The target was an HpcH/HpaI aldolase from Alphaproteobacteria.

Target sequence: MSTFNKREEGFENKFAHDEELRFKANARRNKLLGLWAAEKLGLSGDKAEDYAKEVVRADFEEPGHEDVFRKIRGDFDAAGVDQSDHQIRRTMDELLQTAVQQIQTGG

Starting nanobody sequence: EVQLVESGGGVVQPGRSLRLSCAASGFSIFFYIMSWVRQAPGKGLEWIGDIGLLPNPNYNPSLKSLVTISRDDSTNTLYLQMNSLRAEDTAIYYCAKGIEIDDREIDLWGKGTLVTVSS

In silico complex, binder last:
Amino acid sequence: MSTFNKREEGFENKFAHDEELRFKANARRNKLLGLWAAEKLGLSGDKAEDYAKEVVRADFEEPGHEDVFRKIRGDFDAAGVDQSDHQIRRTMDELLQTAVQQIQTGG
Amino acid sequence: EVQLVESGGGVVQPGRSLRLSCAASGFSIFFYIMSWVRQAPGKGLEWIGDIGLLPNPNYNPSLKSLVTISRDDSTNTLYLQMNSLRAEDTAIYYCAKGIEIDDREIDLWGKGTLVTVSS
Repeated sequence: MSTFNKREEGFENKFAHDEELRFKANARRNKLLGLWAAEKLGLSGDKAEDYAKEVVRADFEEPGHEDVFRKIRGDFDAAGVDQSDHQIRRTMDELLQTAVQQIQTGG
Repeated sequence: EVQLVESGGGVVQPGRSLRLSCAASGFSIFFYIMSWVRQAPGKGLEWIGDIGLLPNPNYNPSLKSLVTISRDDSTNTLYLQMNSLRAEDTAIYYCAKGIEIDDREIDLWGKGTLVTVSS
């Protein structure tokens, strides 16, 4: 009984940890991504921070991350920023990897 | 200048409620996990709770029924509501800033506000 309970706790803790890691990585990635996109839009200071908040909030509207992509795509199109769909998605993936690495190394 | 300034402390009678405020400047609290921590006389630091990107705060289980943490991103202010105060809630109350949107490790402390619960 106690050995079985320890196995269940270990599995549930790993699942909760993986969910927490996923949430943390997405949150950190979206902040980094928002600041990256703000720079491409020519924003600085408070305006760059406000833009990054919009990007972080956009990820709450739908499952997945397509609403973040669509927001950045739309804002880049409106501002004439020369970034392709592939460049935006590549940056999203690269910053997610960066976020995961930072979290796993305690940073 | 990056700083945190707590206010709302003072002397209150047992059983009363008190709301503390923490005004942040030089950075947006939106991007950080913000915490409340207290230190009673002669004791170590006691974590009260924190609030981050998601609206549901995390609380010290022993205090959960007595406190509510909230934040107002538009005024860049963190709040601590305390109810049914007891003498043992006498402490210096600090707000604190985490180092990242996802990491509660503290890198900035306020100066604290004293709450004295006394009849």

All structures and binding effects described here came from computation rather than measurement.

The first mutant carried tryptophan in place of Phe31 in the binder's CDR1 loop, with valine in place of Leu53 and isoleucine in place of Leu54 in CDR2 (numbering is sequential along each chain). Against the starting design, it won on predicted affinity. Trp31 kept the contacts with target Lys31, Glu49, Ala52 and Lys53, reached Val56 and formed a hydrogen bond to Glu49, which a phenylalanine side chain cannot do. Val53 lost target Phe23 and only grazed Val56 and Phe60, while Ile54 kept target Phe23 and added Phe60. The larger indole ring plausibly helped, although no mutation was tested alone. All three were carried forward.

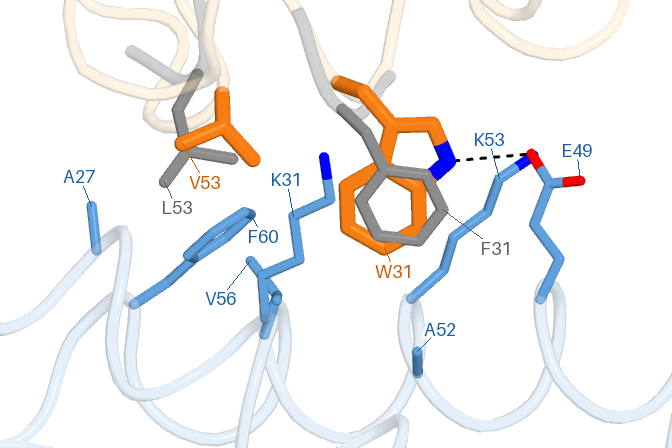
Tryptophan in place of Phe31 and valine in place of Leu53, near target Glu49, Val56 and Phe60, with old side chains gray, new ones orange and target residues blue. Here and below, any dashes link polar atoms that lie close in one sampled model; the text counts only contacts that most of the models share.

Threonine in place of Trp31 was a large predicted regression from the best design so far. No reliable binding mode emerged. Threonine was probably too short to cover the helical surface that tryptophan had spanned, including target Lys31, Glu49 and Val56.

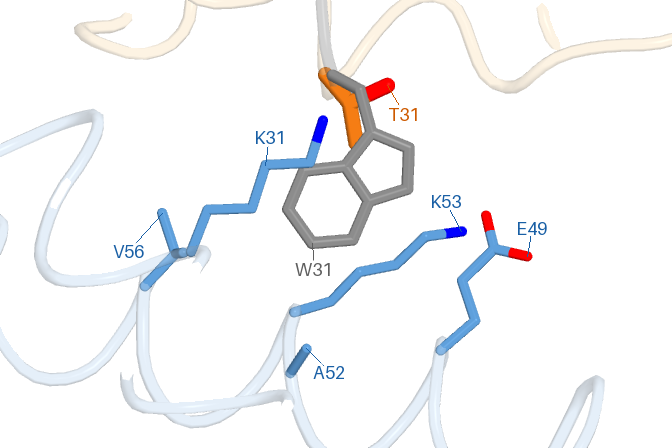
Threonine in place of Trp31, superimposed on the earlier pose beside target Lys31, Glu49 and Val56.

Phenylalanine in place of Trp31, leucine in place of Val53 and tyrosine in place of Asp102 were together predicted to make the nanobody bind far worse. The complex could not be modelled with confidence. The first two mutations restored starting residues, while the third, in CDR3, removed a salt bridge to target Arg28. Losing that bridge and the tryptophan hydrogen bond may both have mattered.

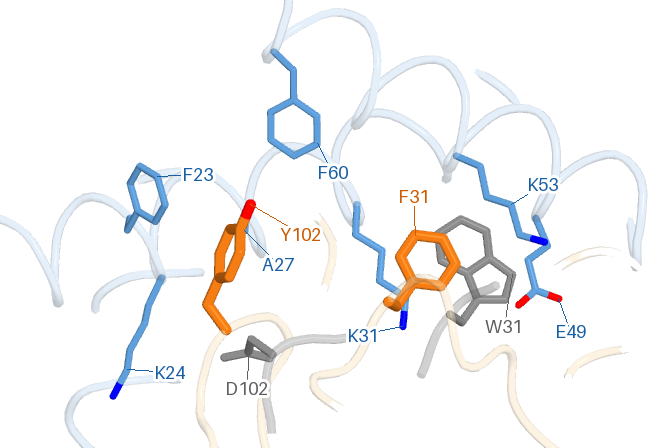
Phenylalanine in place of Trp31 and tyrosine in place of Asp102, with target Lys24, Lys31 and Glu49.

The mutant with glutamate in place of Phe30, tryptophan in place of Ile54 and valine in place of Asp102 lost heavily to the best design so far on computed affinity. Its placement on the target was uncertain. It lacked both the CDR1 ring that had rested against target Lys53, Val56 and Arg57 and the charge that had paired with target Arg28, and it added bulk at a position facing target Phe23 and Phe60. These effects could not be separated.

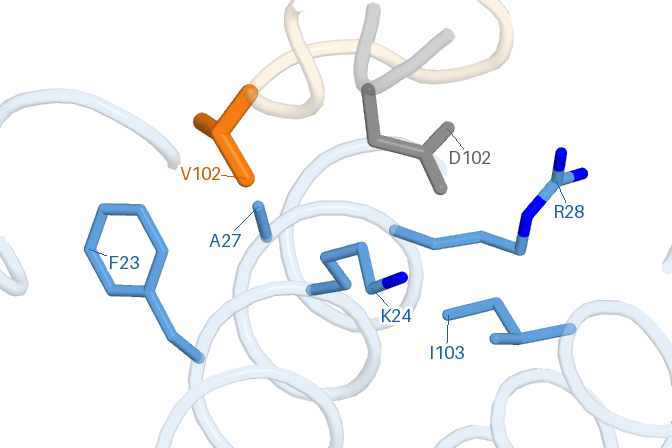
Valine in place of Asp102, with target Lys24, Arg28 and Ile103.

Tyrosine in place of Ser28, glutamine in place of Phe30 and tyrosine in place of Ile101 gave a large regression in modelled binding. No dependable pose was found. Ser28 had formed a hydrogen bond to target Lys53, and Ile101 had sat against target Ala27 and Arg28. Bulky rings may have fitted poorly at these positions, and glutamine offered less nonpolar surface than Phe30.

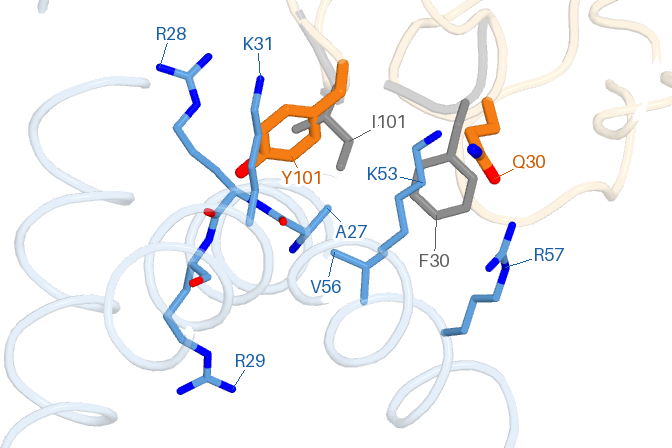
Tyrosine in place of Ile101 and glutamine in place of Phe30, overlaid on the earlier pose with target Ala27, Arg28, Val56 and Arg57.

Arginine in place of Asp102 was predicted to make the nanobody bind worse, and its bound orientation was unresolved. Aspartate had touched target Lys24, Arg28 and Ile103. Reversing the charge beside two basic residues presumably exchanged attraction for repulsion.

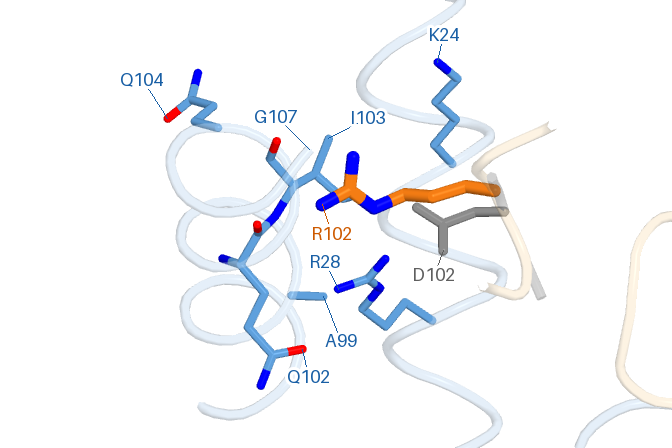
Arginine in place of Asp102, superimposed on the earlier pose near target Lys24, Arg28 and Ile103.

With phenylalanine in place of Trp31 and aspartate in place of Ile54, the next mutant lost on predicted affinity. Phe31 gave up the hydrogen bond to target Glu49 and the contact with Val56. Asp54 only brushed target Phe23 and Phe60, consistent with a poor match between a carboxylate and aromatic rings. Binder Ile101 reached target Val56, but this apparently did not compensate.

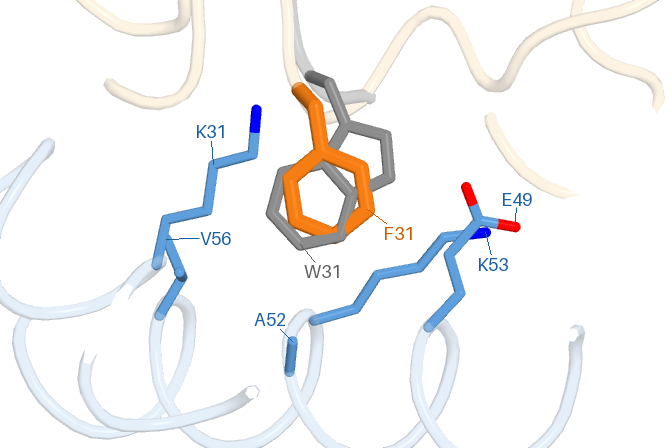
Phenylalanine in place of Trp31, with target Lys31, Glu49 and Val56.

Alanine in place of Ile54, combined with lysine in place of Ile99 in CDR3, was a predicted improvement on the best design so far. Ala54 kept target Phe60 but lost Phe23, and binder Ile101 gained target Val56. Neither residue at position 99 made a lasting contact with the target. The contacts did not clearly explain the gain, although they suggested that position 54 did not need to reach target Phe23. Both mutations were retained.

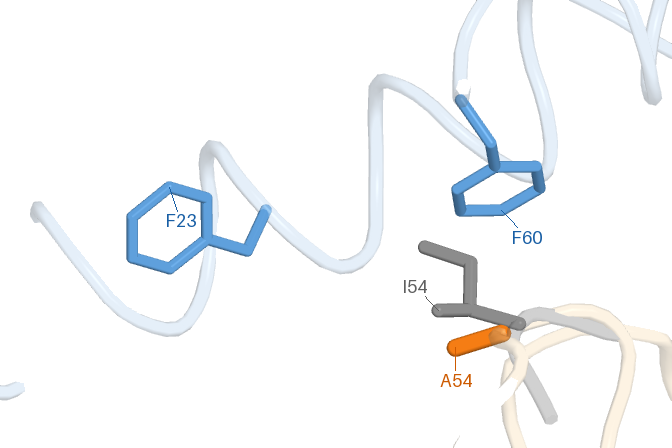
Alanine in place of Ile54, with target Phe23 and Phe60.

Isoleucine in place of Ser28 and serine in place of Asp102 made modelled binding far worse. Ile28 traded the hydrogen bond to target Lys53 for contact with Glu49, and Ser102 lay against target Phe23 and Lys24 without the bridge to Arg28. The nanobody shifted, so that its Phe30 and Ile101 left target Val56 and its Arg71 approached the similarly charged target Arg57. Binder Glu100 took over the pairing with target Arg28. One or both of the replaced polar residues had probably helped to position the binder.

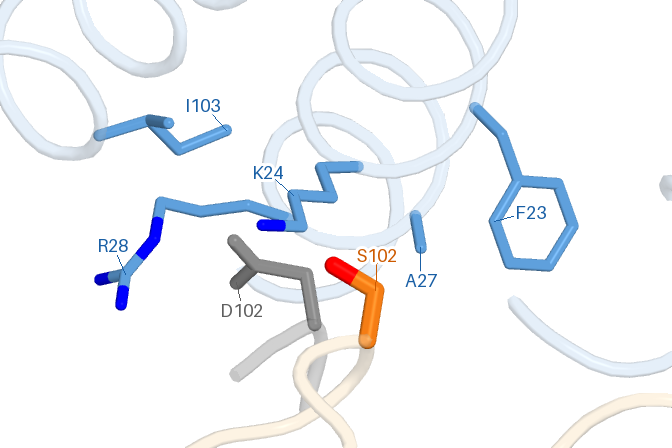
Serine in place of Asp102, with target Phe23, Lys24 and Arg28.

A mutant combining phenylalanine in place of Trp31, aspartate in place of Ala54 and tyrosine in place of Asp102 lost by a wide margin on predicted affinity. It yielded no trustworthy model of the complex. The mutations removed the polar links to target Glu49 and Arg28 and put a charge where alanine had met target Phe60, any of which could have contributed.

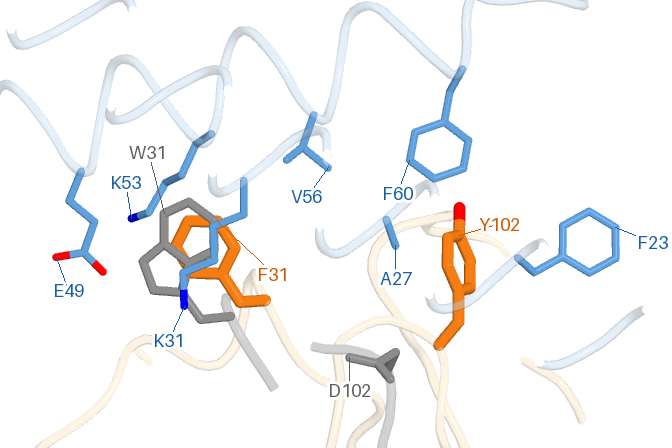
Phenylalanine in place of Trp31 and tyrosine in place of Asp102, with target Phe23, Lys31, Glu49 and Val56.

Asparagine in place of the binder's Asp103 was an improvement in computed binding over the best design so far. This CDR3 position had no persistent contact with the target before or after, so direct interactions did not account for the result. Removing the charge may have altered the loop's conformation or electrostatics. Asn103 was carried forward.

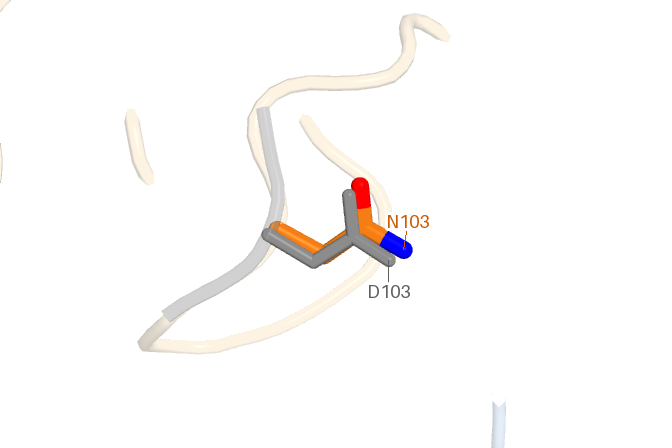
Asparagine in place of binder Asp103, with no target residue near enough to be drawn.

Valine in place of Ile101 was predicted to make the nanobody bind worse. Shorter by one carbon, it kept target Ala27 and Arg28 but no longer reached Val56. That loss of nonpolar contact seemed to outweigh a new salt bridge between binder Glu100 and target Lys31.

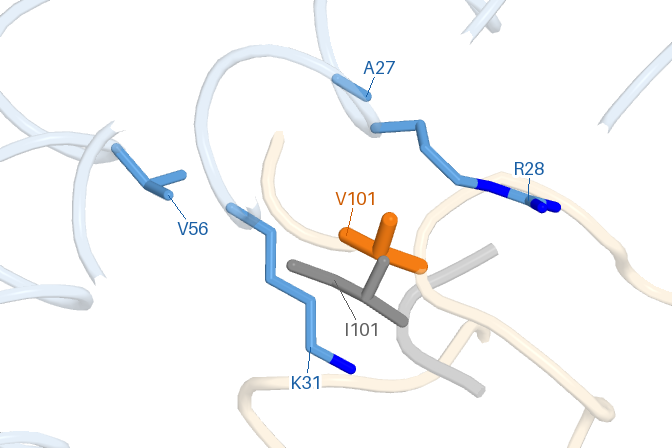
Valine in place of Ile101, with target Ala27, Arg28, Lys31 and Val56.

The mutant with phenylalanine in place of Trp31, leucine in place of Val53 and leucine in place of Ile101 fell far behind on modelled affinity. All three positions lost contact with target Val56, the hydrogen bond to Glu49 disappeared, and Leu101 exchanged target Arg28 for Lys31. Binder Ala54 and Pro55 also parted from target Phe60. Since every replacement was hydrophobic, shape appeared to matter as well as nonpolar character.

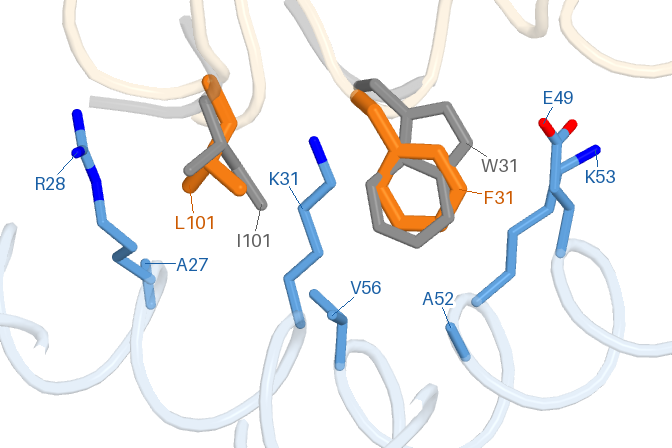
Phenylalanine in place of Trp31 and leucine in place of Ile101, with target Ala27, Lys31, Glu49 and Val56.

Methionine in place of Phe30 was a large predicted regression. No convincing bound arrangement was obtained. A flexible chain was probably a poor substitute for the flat, rigid ring that had lain against target Lys53, Val56 and Arg57.

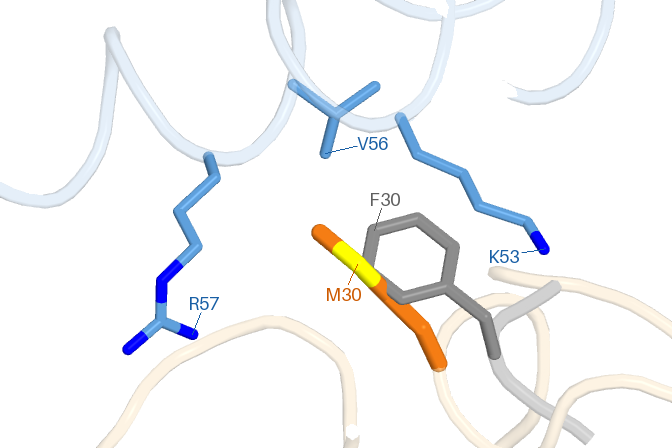
Methionine in place of Phe30, with target Lys53, Val56 and Arg57.

Aspartate in place of Phe30 and methionine in place of Val53 made computed binding far worse. Asp30 formed salt bridges with target Lys53 and Arg57 but lost Val56. Met53 kept target Val56 and Phe60 and extended to Lys53 and Arg57, while binder Glu100 and Ile101 both engaged target Lys31. The added interactions apparently could not replace the aromatic ring, although methionine may have carried its own cost.

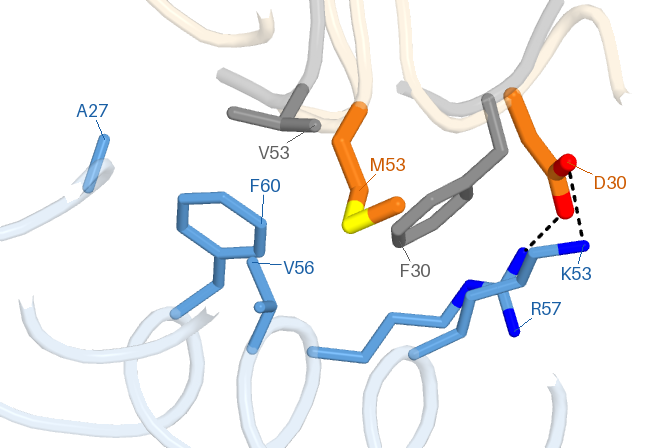
Methionine in place of Val53 and aspartate in place of Phe30, with target Lys53, Val56, Arg57 and Phe60.

Against the best design so far, the mutant with only tyrosine in place of Asp102 lost heavily on predicted affinity. Tyrosine still touched target Lys24, Arg28 and Ile103 but could not form the salt bridge. Binder Glu100 switched from packing against target Arg28 to pairing with its charge, and Ile101 lost target Val56. Together with the other replacements at position 102, this pointed to a need for a compact, negatively charged side chain.

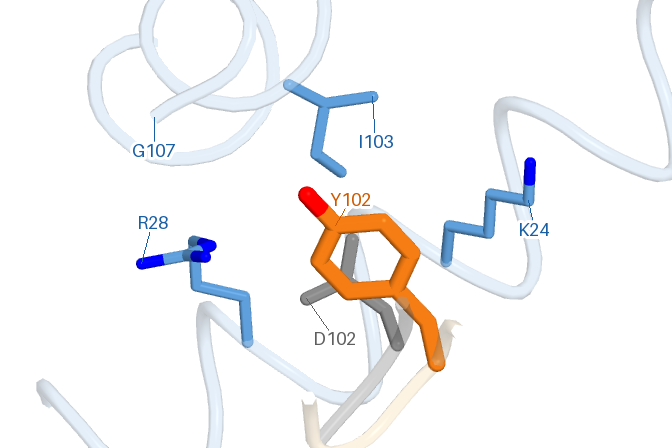
Tyrosine in place of Asp102, with target Lys24, Arg28 and Ile103.

Isoleucine in place of Trp31 was a large regression in predicted binding, and the nanobody could not be placed reliably. Although hydrophobic, isoleucine offered neither a broad ring nor a side-chain hydrogen bond donor for target Glu49, which may explain why it fared much like threonine.

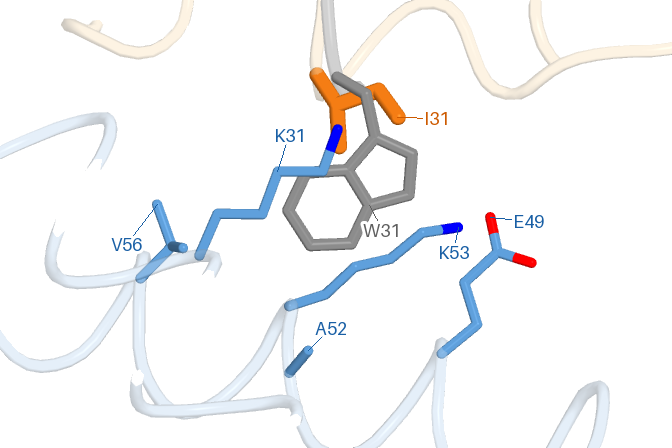
Isoleucine in place of Trp31, overlaid on the earlier pose with target Lys31, Glu49 and Val56.

The best design overall differed from the start by Trp31, Val53, Ala54, Lys99 and Asn103. It was predicted to bind far better than the starting nanobody, and its interface was modelled with moderate confidence.

Final nanobody sequence: EVQLVESGGGVVQPGRSLRLSCAASGFSIFWYIMSWVRQAPGKGLEWIGDIGVAPNPNYNPSLKSLVTISRDDSTNTLYLQMNSLRAEDTAIYYCAKGKEIDNREIDLWGKGTLVTVSS

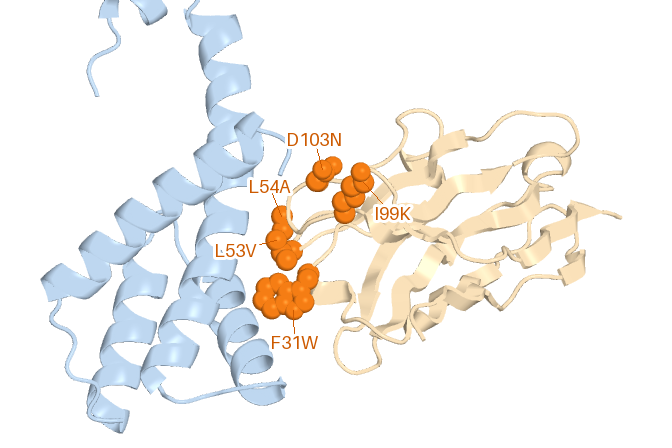
The whole final complex, with the target pale blue, the binder pale orange and side chains that differ from the start shown as orange spheres.

The predictions favored a binder that covered the nonpolar helical surface around target Val56 and met the charged residues bordering it. In CDR1, this meant phenylalanine at position 30 and tryptophan at 31, the latter with a hydrogen bond to target Glu49. In CDR3, it meant isoleucine at 101, long enough to reach target Val56, and aspartate at 102, paired with target Arg28. Neutral asparagine was preferred to aspartate at binder position 103, despite making no lasting contact. Support was less direct for Ser28 beside target Lys53, for the small nonpolar Val53 and Ala54 against target Phe60, and for Lys99, since these positions were varied only in combination.

The predictions disfavored removing the ring at binder position 30, shrinking 31 or 101, and neutralizing or reversing the charge at 102. Salt bridges gained elsewhere did not make up for these changes in any mutant that formed them.